# Tuning a nanobody against a nucleotidyl transferase domain protein

The target is a polymerase nucleotidyl transferase domain-containing protein from Rhodospirillales.

Target sequence: MNRKQERERRRRGLVDVTVWVPAHKTEAVRRMVSRMERRQPVRRAEVLDRLRNAQEELARFGVAGLSLFGSVGRDEASPKSDIDLLVEFKPGRPSGMFELIDLKRWLEGHLGHPADIVTPTSLKPRLKGRILKEAIRIF

Starting nanobody, numbered sequentially along the chain: QVQLQESGGGLVQPGGSLRLSCAASGSDFSSYDLGWYRQAPGKQRELVAAINKDGSTKYADSVKGRFTISRDNAKNTVYLQMNSLKPEDTAVYYCTALNTATLQQYWGQGTQVTVSS

Co-folded model of the target and the binder:
């Protein structure tokens, strides 16, 4: 692996690991690791599933409700599409800008793709009706 | 209603320094969390630095050790000192202020920073 490839992998948050496996499982392990390393298409169904299974962790960030919208929500995403999320917070949350920053980072790490967070109060009135109609409630 | 105005952008050579300022009108900054974001052409707007109302700071990994956010509540101003600038720092830089009680977030119009020989 050359230095350019190593730098790229570290920028993506990848690390080297060394494990011992049965010799006959070597190719299965390589395929498993290769699938983890490759960028995956942004699929609506997988985003919904991953976020539904993250409700408890998102609650620790003060998230009370979550909906998916935008190109991913319409199942029209490209690999470069951002994941647009409408977030409803518990009263008194977020406690500040740091919590919003940490939530975005966590979501992007969890989903493996860039994510945009909006709140109902941050939506322009003209767009709010359309976004609320198209949004898919996750929880 | 808060209005934000950035200044201090410009053209600078690699290794150089710039100091961005963002002045607020319409409200007292002391009750707000403040930040700097940047957006390069064709890229998503990204965090650069944030400073909460108690003075605590947070930085993007790419700028740690090179950039410093600070606030002067008496002047209703937030600053970004940018040292050791690199071509990849080229972007439009936006000031933001968050009212944590209402969740209303305000943005400036942006100031261009270009790092080029």
């Amino acid at each position: 692996m050359n230095r350019k490839q190593e730098r790229e992998r570290r920028r993506r948050g990848l690390v080297d690991v060394t494990v011992w496996v049965p010799a006959h499982k070597t190719e299965a392990v390589r395929r498993m690791v290769s699938r983890m390393e490759r960028r995956q298409p942004v699929r609506r169904a997988e985003v919904l599933d991953r976020l539904r299974n993250a409700q408890e962790e998102l609650a620790r960030f003060g998230v009370a409700g979550l909906s998916l919208f935008g190109s991913v929500g319409r199942d029209e995403a490209s690999p470069k599409s951002d994941i647009d999320l409408l977030v409803e917070f518990k009263p008194g949350r977020p406690s500040g800008m740091f919590e919003l920053i940490d939530l975005k980072r966590w979501l992007e790490g969890h989903l493996g793709h860039p994510a945009d967070i909006v709140t109902p109060t941050s939506l322009k009135p003209r767009l709010k009706g359309r976004i609320l109609k198209e949004a898919i409630r996750i929880f | 209603q808060v209005q934000l105005q950035e200044s201090g952008g410009g053209l600078v050579q690699p290794g150089g320094s710039l100091r961005l300022s963002c002045a607020a009108s319409g409200s007292d900054f002391s009750s707000y969390d403040l930040g700097w974001y940047r957006q390069a052409p064709g890229k998503q707007r990204e965090l650069v630095a944030a400073i909460n109302k108690d003075g605590s700071t947070k930085y993007a990994d790419s700028v740690k050790g090179r950039f410093t956010i600070s606030r002067d509540n008496a002047k209703n101003t937030v600053y970004l000192q940018m040292n050791s600038l690199k071509p990849e720092d080229t972007a439009v830089y936006y000031c933001t202020a968050l009212n944590t009680a209402t969740l209303q977030q305000y943005w400036g119009q942006g100031t261009q920073v270009t790092v080029s020989s």

All structures and changes in binding described here are predictions, not measurements.

## 1. Gly35Leu and Leu103Ile

In the starting nanobody, CDR1 Gly35 grazes target Met97, and CDR3 Leu103 rests against target Pro94. With Gly35Leu and Leu103Ile together, predicted affinity decreases sharply, and no reliable binding pose emerges. Leucine may crowd a spot where glycine has no side chain, but the two effects cannot be separated. Both substitutions are dropped.

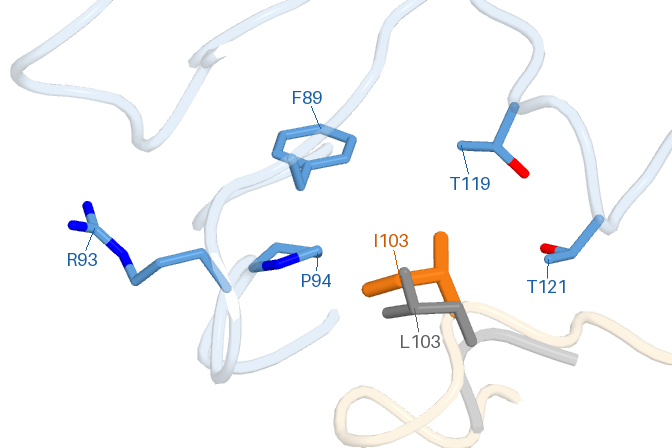
Leu103Ile overlaid on the earlier pose near target Phe89, Arg93 and Pro94, with the old side chain gray, the new one orange and target residues blue. The close-ups each come from a single predicted structure, whose polar contacts are dashed; the text follows the consensus of the predictions, so the two can differ.

## 2. Leu103Glu

Leu103Glu puts a charged side chain in place of the leucine lying against target Pro94. Predicted affinity increases, making this the best design so far.

Glu103 hydrogen-bonds to the backbone of target Gly92, and the nanobody shifts. Framework Lys43 gains a salt bridge to target Asp82, while Gln44 trades its hydrogen bond to that aspartate for packing against target Phe69 and Asp116. Binder Asp33 loses its hydrogen bond and packing with target Met97. The target loop's available backbone probably suits a polar partner, and the new framework contacts may also help.

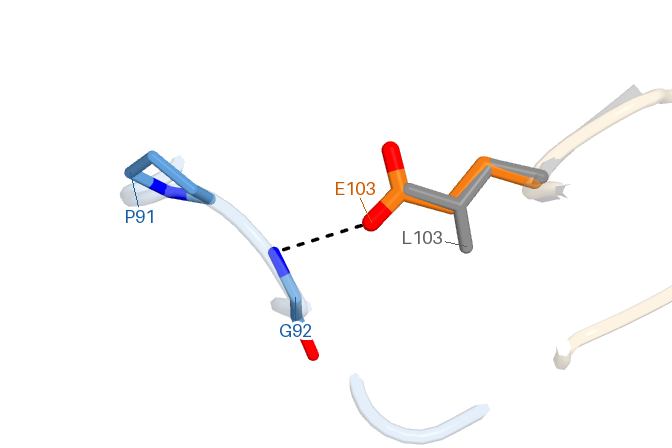
Leu103Glu with target Pro91 and Gly92.

## 3. Asn52Tyr and Lys58Glu

Both CDR2 residues touch target Phe98. Lys58 also lies against target Ile101 and Asp102, forming a salt bridge with the latter, close to the like-charged target Arg105. Predicted affinity is much lower for the pair, which is discarded.

The nanobody docks differently, with Tyr52 hydrogen-bonding to the target's Met97 backbone and Glu58 to its Ser95 and Gly96 backbone. Reversing the charge beside Asp102 plausibly hurts, though tyrosine's bulk could too.

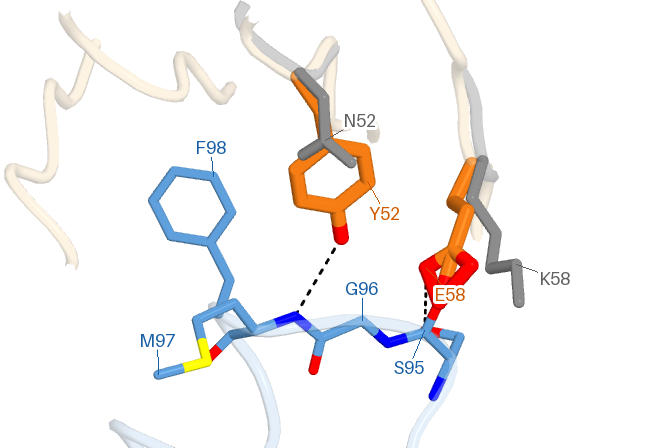
Lys58Glu and Asn52Tyr with target Ser95, Gly96, Met97 and Phe98.

## 4. Ala97Val

Ala97Val enlarges a CDR3 residue that has no stable contact with the target. Predicted affinity is essentially unchanged, so alanine stays. Valine makes no lasting contact either, which likely explains the result.

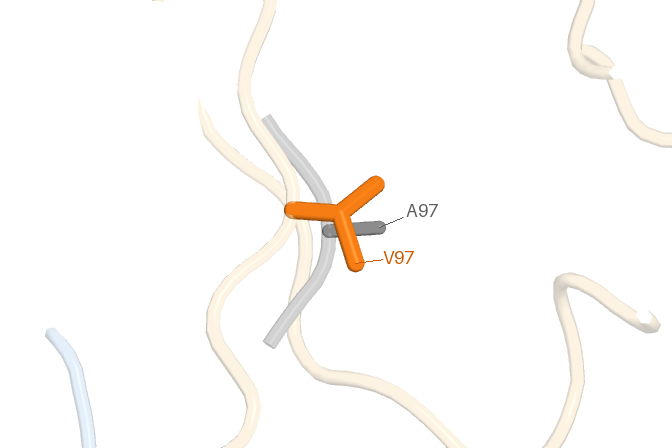
Ala97Val, with no target residue near enough to draw.

## 5. Asp33Gly and Tyr59Phe

CDR1 Asp33 now only brushes target Gly96 and Met97, while the backbone of CDR2 Tyr59 hydrogen-bonds to target Arg105. Predicted affinity decreases with Asp33Gly and Tyr59Phe, and neither is kept.

Phe59 has no steady contact, and a shifted pose loses the framework contacts gained in step 2. Phenylalanine has the same backbone as tyrosine, so the missing hydrogen bond probably reflects that movement.

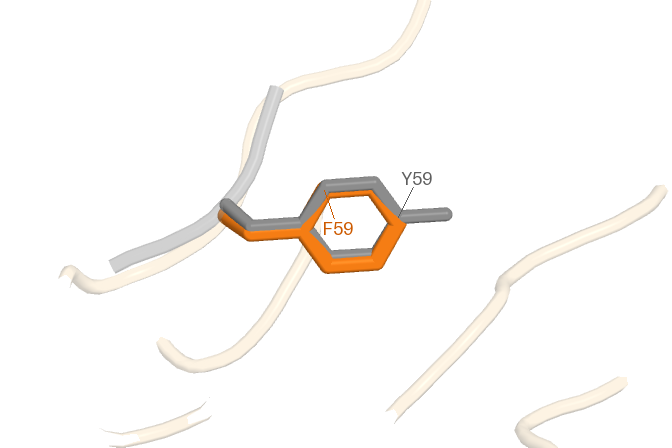
Tyr59Phe, with no target residue within drawing distance.

## 6. Asp33Leu and Thr57Ser

This step changes two marginal contacts: binder Asp33, beside target Gly96 and Met97, and CDR2 Thr57, beside target Phe98. Predicted affinity is far lower, and the pair is set aside.

Leu33 packs against target Ser95, Met97 and Phe98, but binder Gln44 loses packing and binder Glu46 loses its salt bridge to target Lys104. The local gain seems to come at the expense of framework contacts.

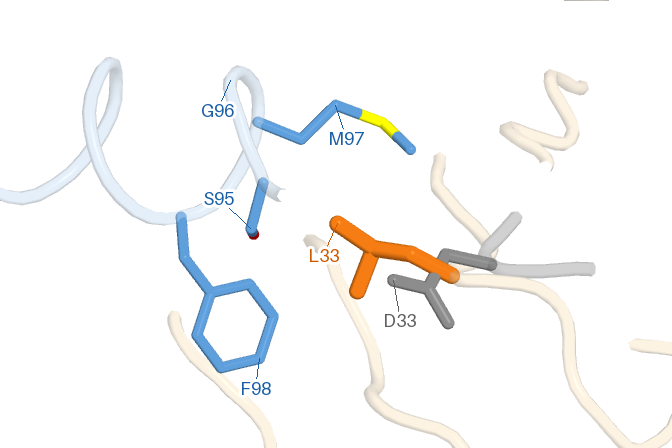
Asp33Leu with target Ser95, Gly96, Met97 and Phe98.

## 7. Tyr59Val

Tyr59Val removes the ring from the binder residue whose backbone bonds to target Arg105. Predicted affinity stays about level, and the best design so far keeps tyrosine. Val59 only skims target Ile101 and Arg105, suggesting that the ring contributes little.

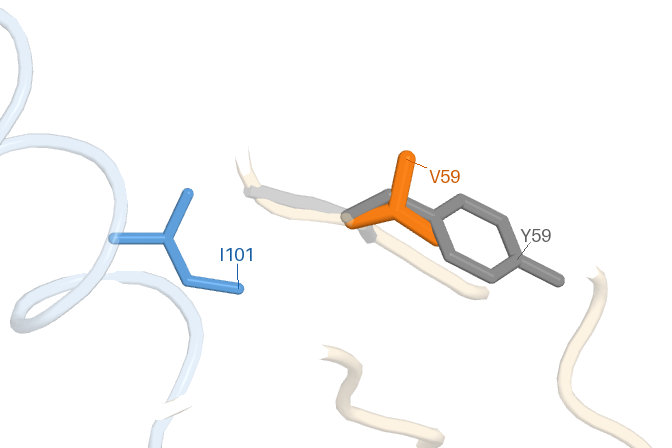
Tyr59Val with target Ile101.

## 8. Gly35Pro and Ala50Asn

Binder Gly35 just reaches target Met97, and CDR2 Ala50 nestles against both Met97 and its neighbor Phe98. Introducing proline and asparagine brings a large decrease in predicted affinity, so both are dropped. No dependable pose is found. Proline may distort the strand, and asparagine would put a larger, polar group against a hydrophobic patch.

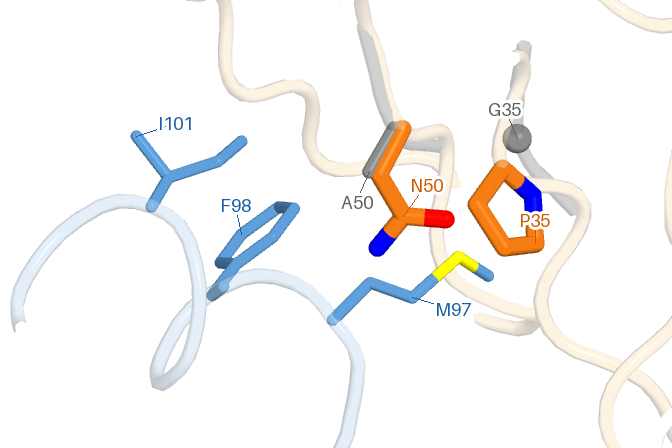
Ala50Asn and Gly35Pro overlaid on the earlier pose, with target Met97, Phe98 and Ile101.

## 9. Asn52Leu and Glu103Leu

Binder Asn52 leans on target Phe98, and binder Glu103 bonds to the target's Gly92 backbone. When both become leucine, predicted affinity decreases steeply, and the variant is rejected.

Leu52 contacts target Met97 and Phe98, and Leu103 meets target Phe89 and Pro94. The pose shifts, and the framework gains of step 2 vanish. Undoing that step likely explains part of the loss, with the share of Asn52Leu unknown.

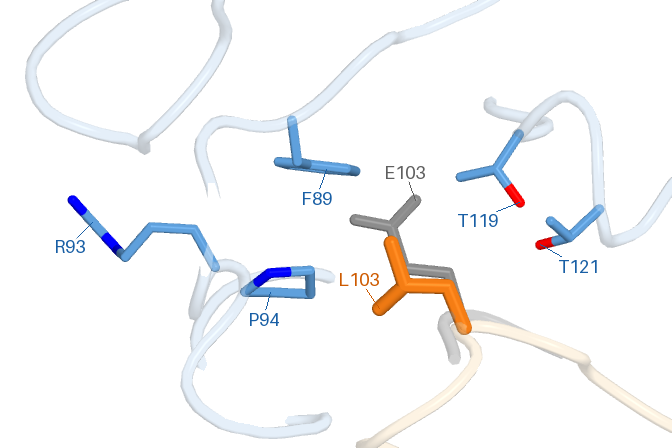
Glu103Leu with target Phe89, Arg93 and Pro94.

## 10. Gly35Trp

Gly35Trp places the largest side chain where the binder lightly touches target Met97. Predicted affinity is much lower, so glycine stays. The variant has no convincing pose, and this single substitution suggests there is little room for bulk here.

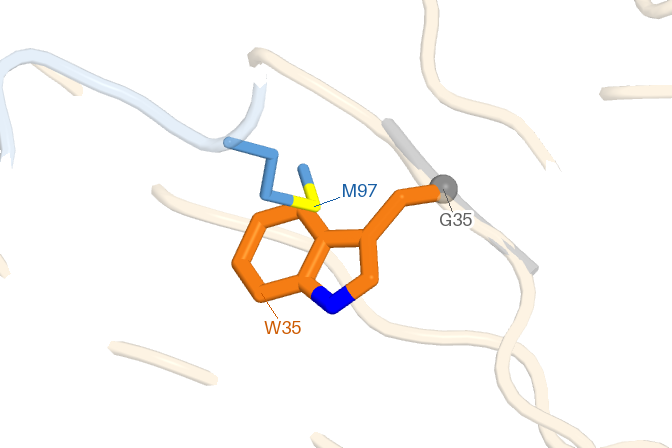
Gly35Trp overlaid on the earlier pose, with target Met97.

## 11. Asn52Tyr

Asn52Tyr returns alone, replacing the asparagine that touches target Phe98. Predicted affinity decreases greatly, and asparagine is retained.

In a different pose, Tyr52 bonds to the backbone of target Ser95 and contacts target Gly96 and Phe98. The ring apparently does not fit the earlier arrangement. Because it is so costly alone, step 3 cannot establish the effect of Lys58Glu.

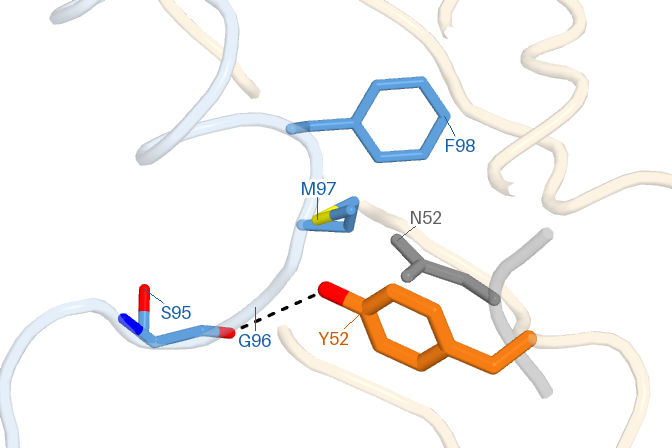
Asn52Tyr with target Ser95, Gly96, Met97 and Phe98.

## 12. Tyr59Val and Thr96Ser

Binder Tyr59 bonds through its backbone to target Arg105, and CDR3 Thr96 presses against target Met97. With Tyr59Val and Thr96Ser, predicted affinity is higher, and both are carried forward.

Val59 keeps the backbone bond, while Ser96 only grazes the methionine. Tyr59Val alone is neutral in step 7, which points to Thr96Ser or the combination. Removing a methyl group may ease the fit around target Met97.

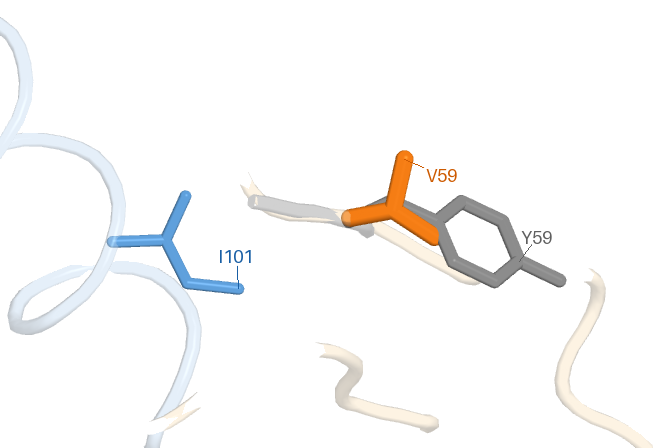
Tyr59Val with target Ile101.

## 13. Leu34Val and Lys58Trp

CDR1 Leu34 has a glancing contact with target Met97. Binder Lys58 lies along target Phe98 and Ile101 and pairs with target Asp102. Predicted affinity is far lower after these substitutions, and neither is adopted. No pose is well defined. Tryptophan cannot form the salt bridge, a plausible cause, although Leu34Val could also disturb the nanobody's core.

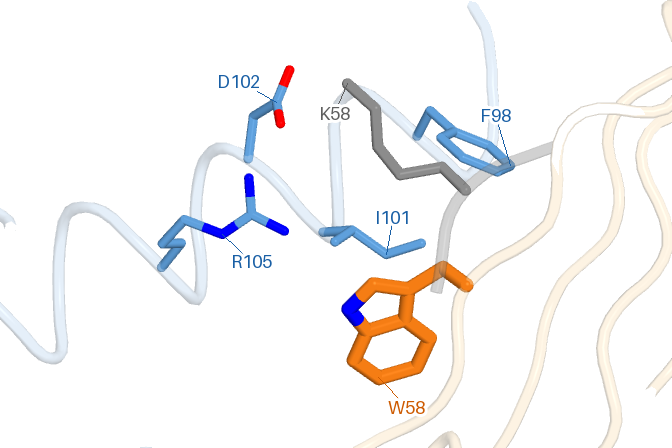
Lys58Trp with target Phe98, Ile101, Asp102 and Arg105.

## 14. Ala97Asp

Binder Ala97, now in faint contact with target Met97, becomes aspartate. Predicted affinity decreases sharply, and the substitution is dropped. With no reliable pose, the reason is uncertain, but a partly buried charge near the methionine could be costly.

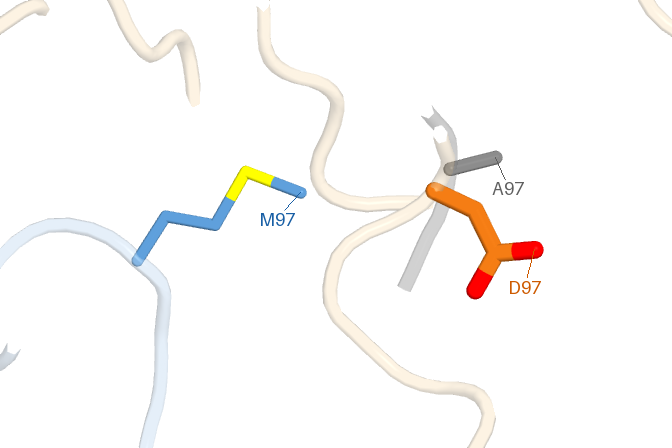
Ala97Asp overlaid on the earlier pose, with target Met97.

## 15. Ala97Val

The same binder alanine, at the edge of target Met97, becomes valine, now in a design carrying Val59 and Ser96. Predicted affinity increases, and Val97 joins the best design so far.

Valine itself hardly touches the target, but binder Arg45 gains packing against target Lys124, and binder Gln105 against target Thr121. The effect is probably indirect, perhaps through the shape of CDR3. Compared with step 4, this shows how a substitution's value can depend on its background.

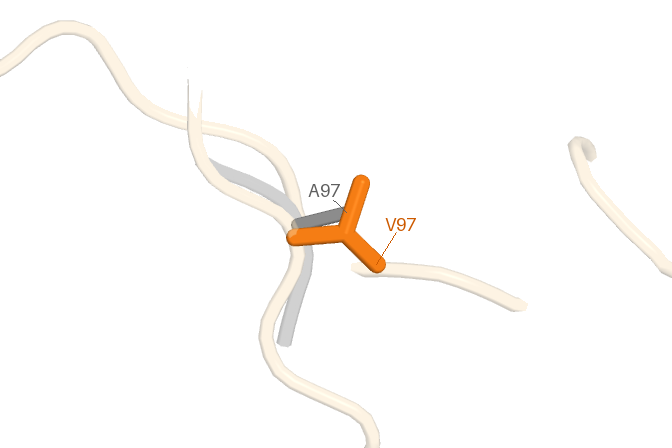
Ala97Val, with no target residue near enough to draw.

## 16. Tyr32Leu and Thr57Arg

CDR1 Tyr32 has no persistent target contact, and binder Thr57 only brushes target Phe98. Predicted affinity is higher with Tyr32Leu and Thr57Arg, so both are kept.

Neither new residue adds a direct contact. Elsewhere, binder Lys43 gains a salt bridge to target Asp116 and binder Gln44 meets target Leu123, while binder Val59 loses its backbone bond. A small adjustment of the interface may be responsible, but neither substitution can be singled out.

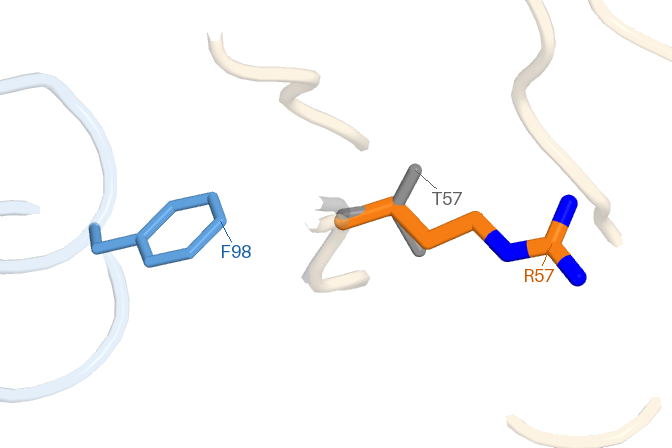
Thr57Arg with target Phe98.

## 17. Gly35Ser and Leu98Val

Target Met97 is touched lightly by binder Gly35 and more firmly by CDR3 Leu98. Gly35Ser with Leu98Val gives much lower predicted affinity, and both are discarded. No trustworthy pose results. Serine may crowd the methionine, or the shorter valine may fail to cover it.

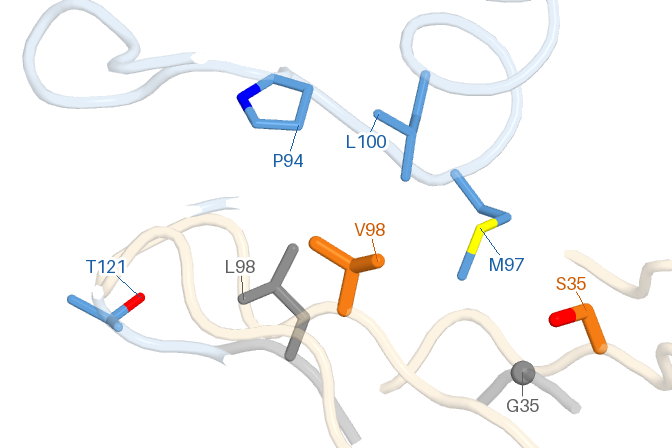
Leu98Val and Gly35Ser overlaid on the earlier pose, with target Pro94, Met97, Leu100 and Thr121.

## The final design and what the predictions favor

The best design overall is: QVQLQESGGGLVQPGGSLRLSCAASGSDFSSLDLGWYRQAPGKQRELVAAINKDGSRKVADSVKGRFTISRDNAKNTVYLQMNSLKPEDTAVYYCSVLNTATEQQYWGQGTQVTVSS

It carries Tyr32Leu, Thr57Arg, Tyr59Val, Thr96Ser, Ala97Val and Leu103Glu. Its predicted affinity is much higher than that of the starting nanobody, and its interface is modelled with confidence.

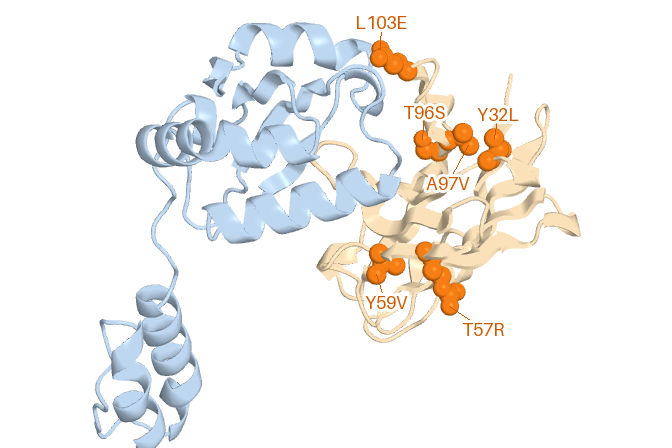
The final complex, with the target pale blue, the binder pale orange and side chains that differ from the start as orange spheres.

The predictions favor a snug, mostly nonpolar surface around the target's helical Met97, Phe98, Leu100 and Ile101, supplied by binder Leu47, Ala50 and Leu98 and edged by the compact, polar Asn52 and Ser56. Complementary charges surround it: binder Lys58 pairs with target Asp102, and likewise Asp61 with Arg105, Glu46 with Lys104, and Lys43 with Asp82 and Asp116. Binder Gln44 packs against target Phe69, Val118 and Leu123, while binder Gln39, Arg45, Tyr94, Gln105 and Trp107 hydrogen-bond along target Thr121 to Lys124. Many of these positions are untested by substitution.

In the binder's CDR3, the predictions prefer glutamate to leucine at 103 and, once Val59 and Ser96 are present, valine at 97. They argue against aspartate at 97, tyrosine at 52 and tryptophan at 35. Every variant that replaces binder Asp33, Gly35, Asn52 or Lys58 has lower predicted affinity, though most carry a second substitution. Above all, the predictions disfavor extra hydrophobic packing that costs the framework its contacts.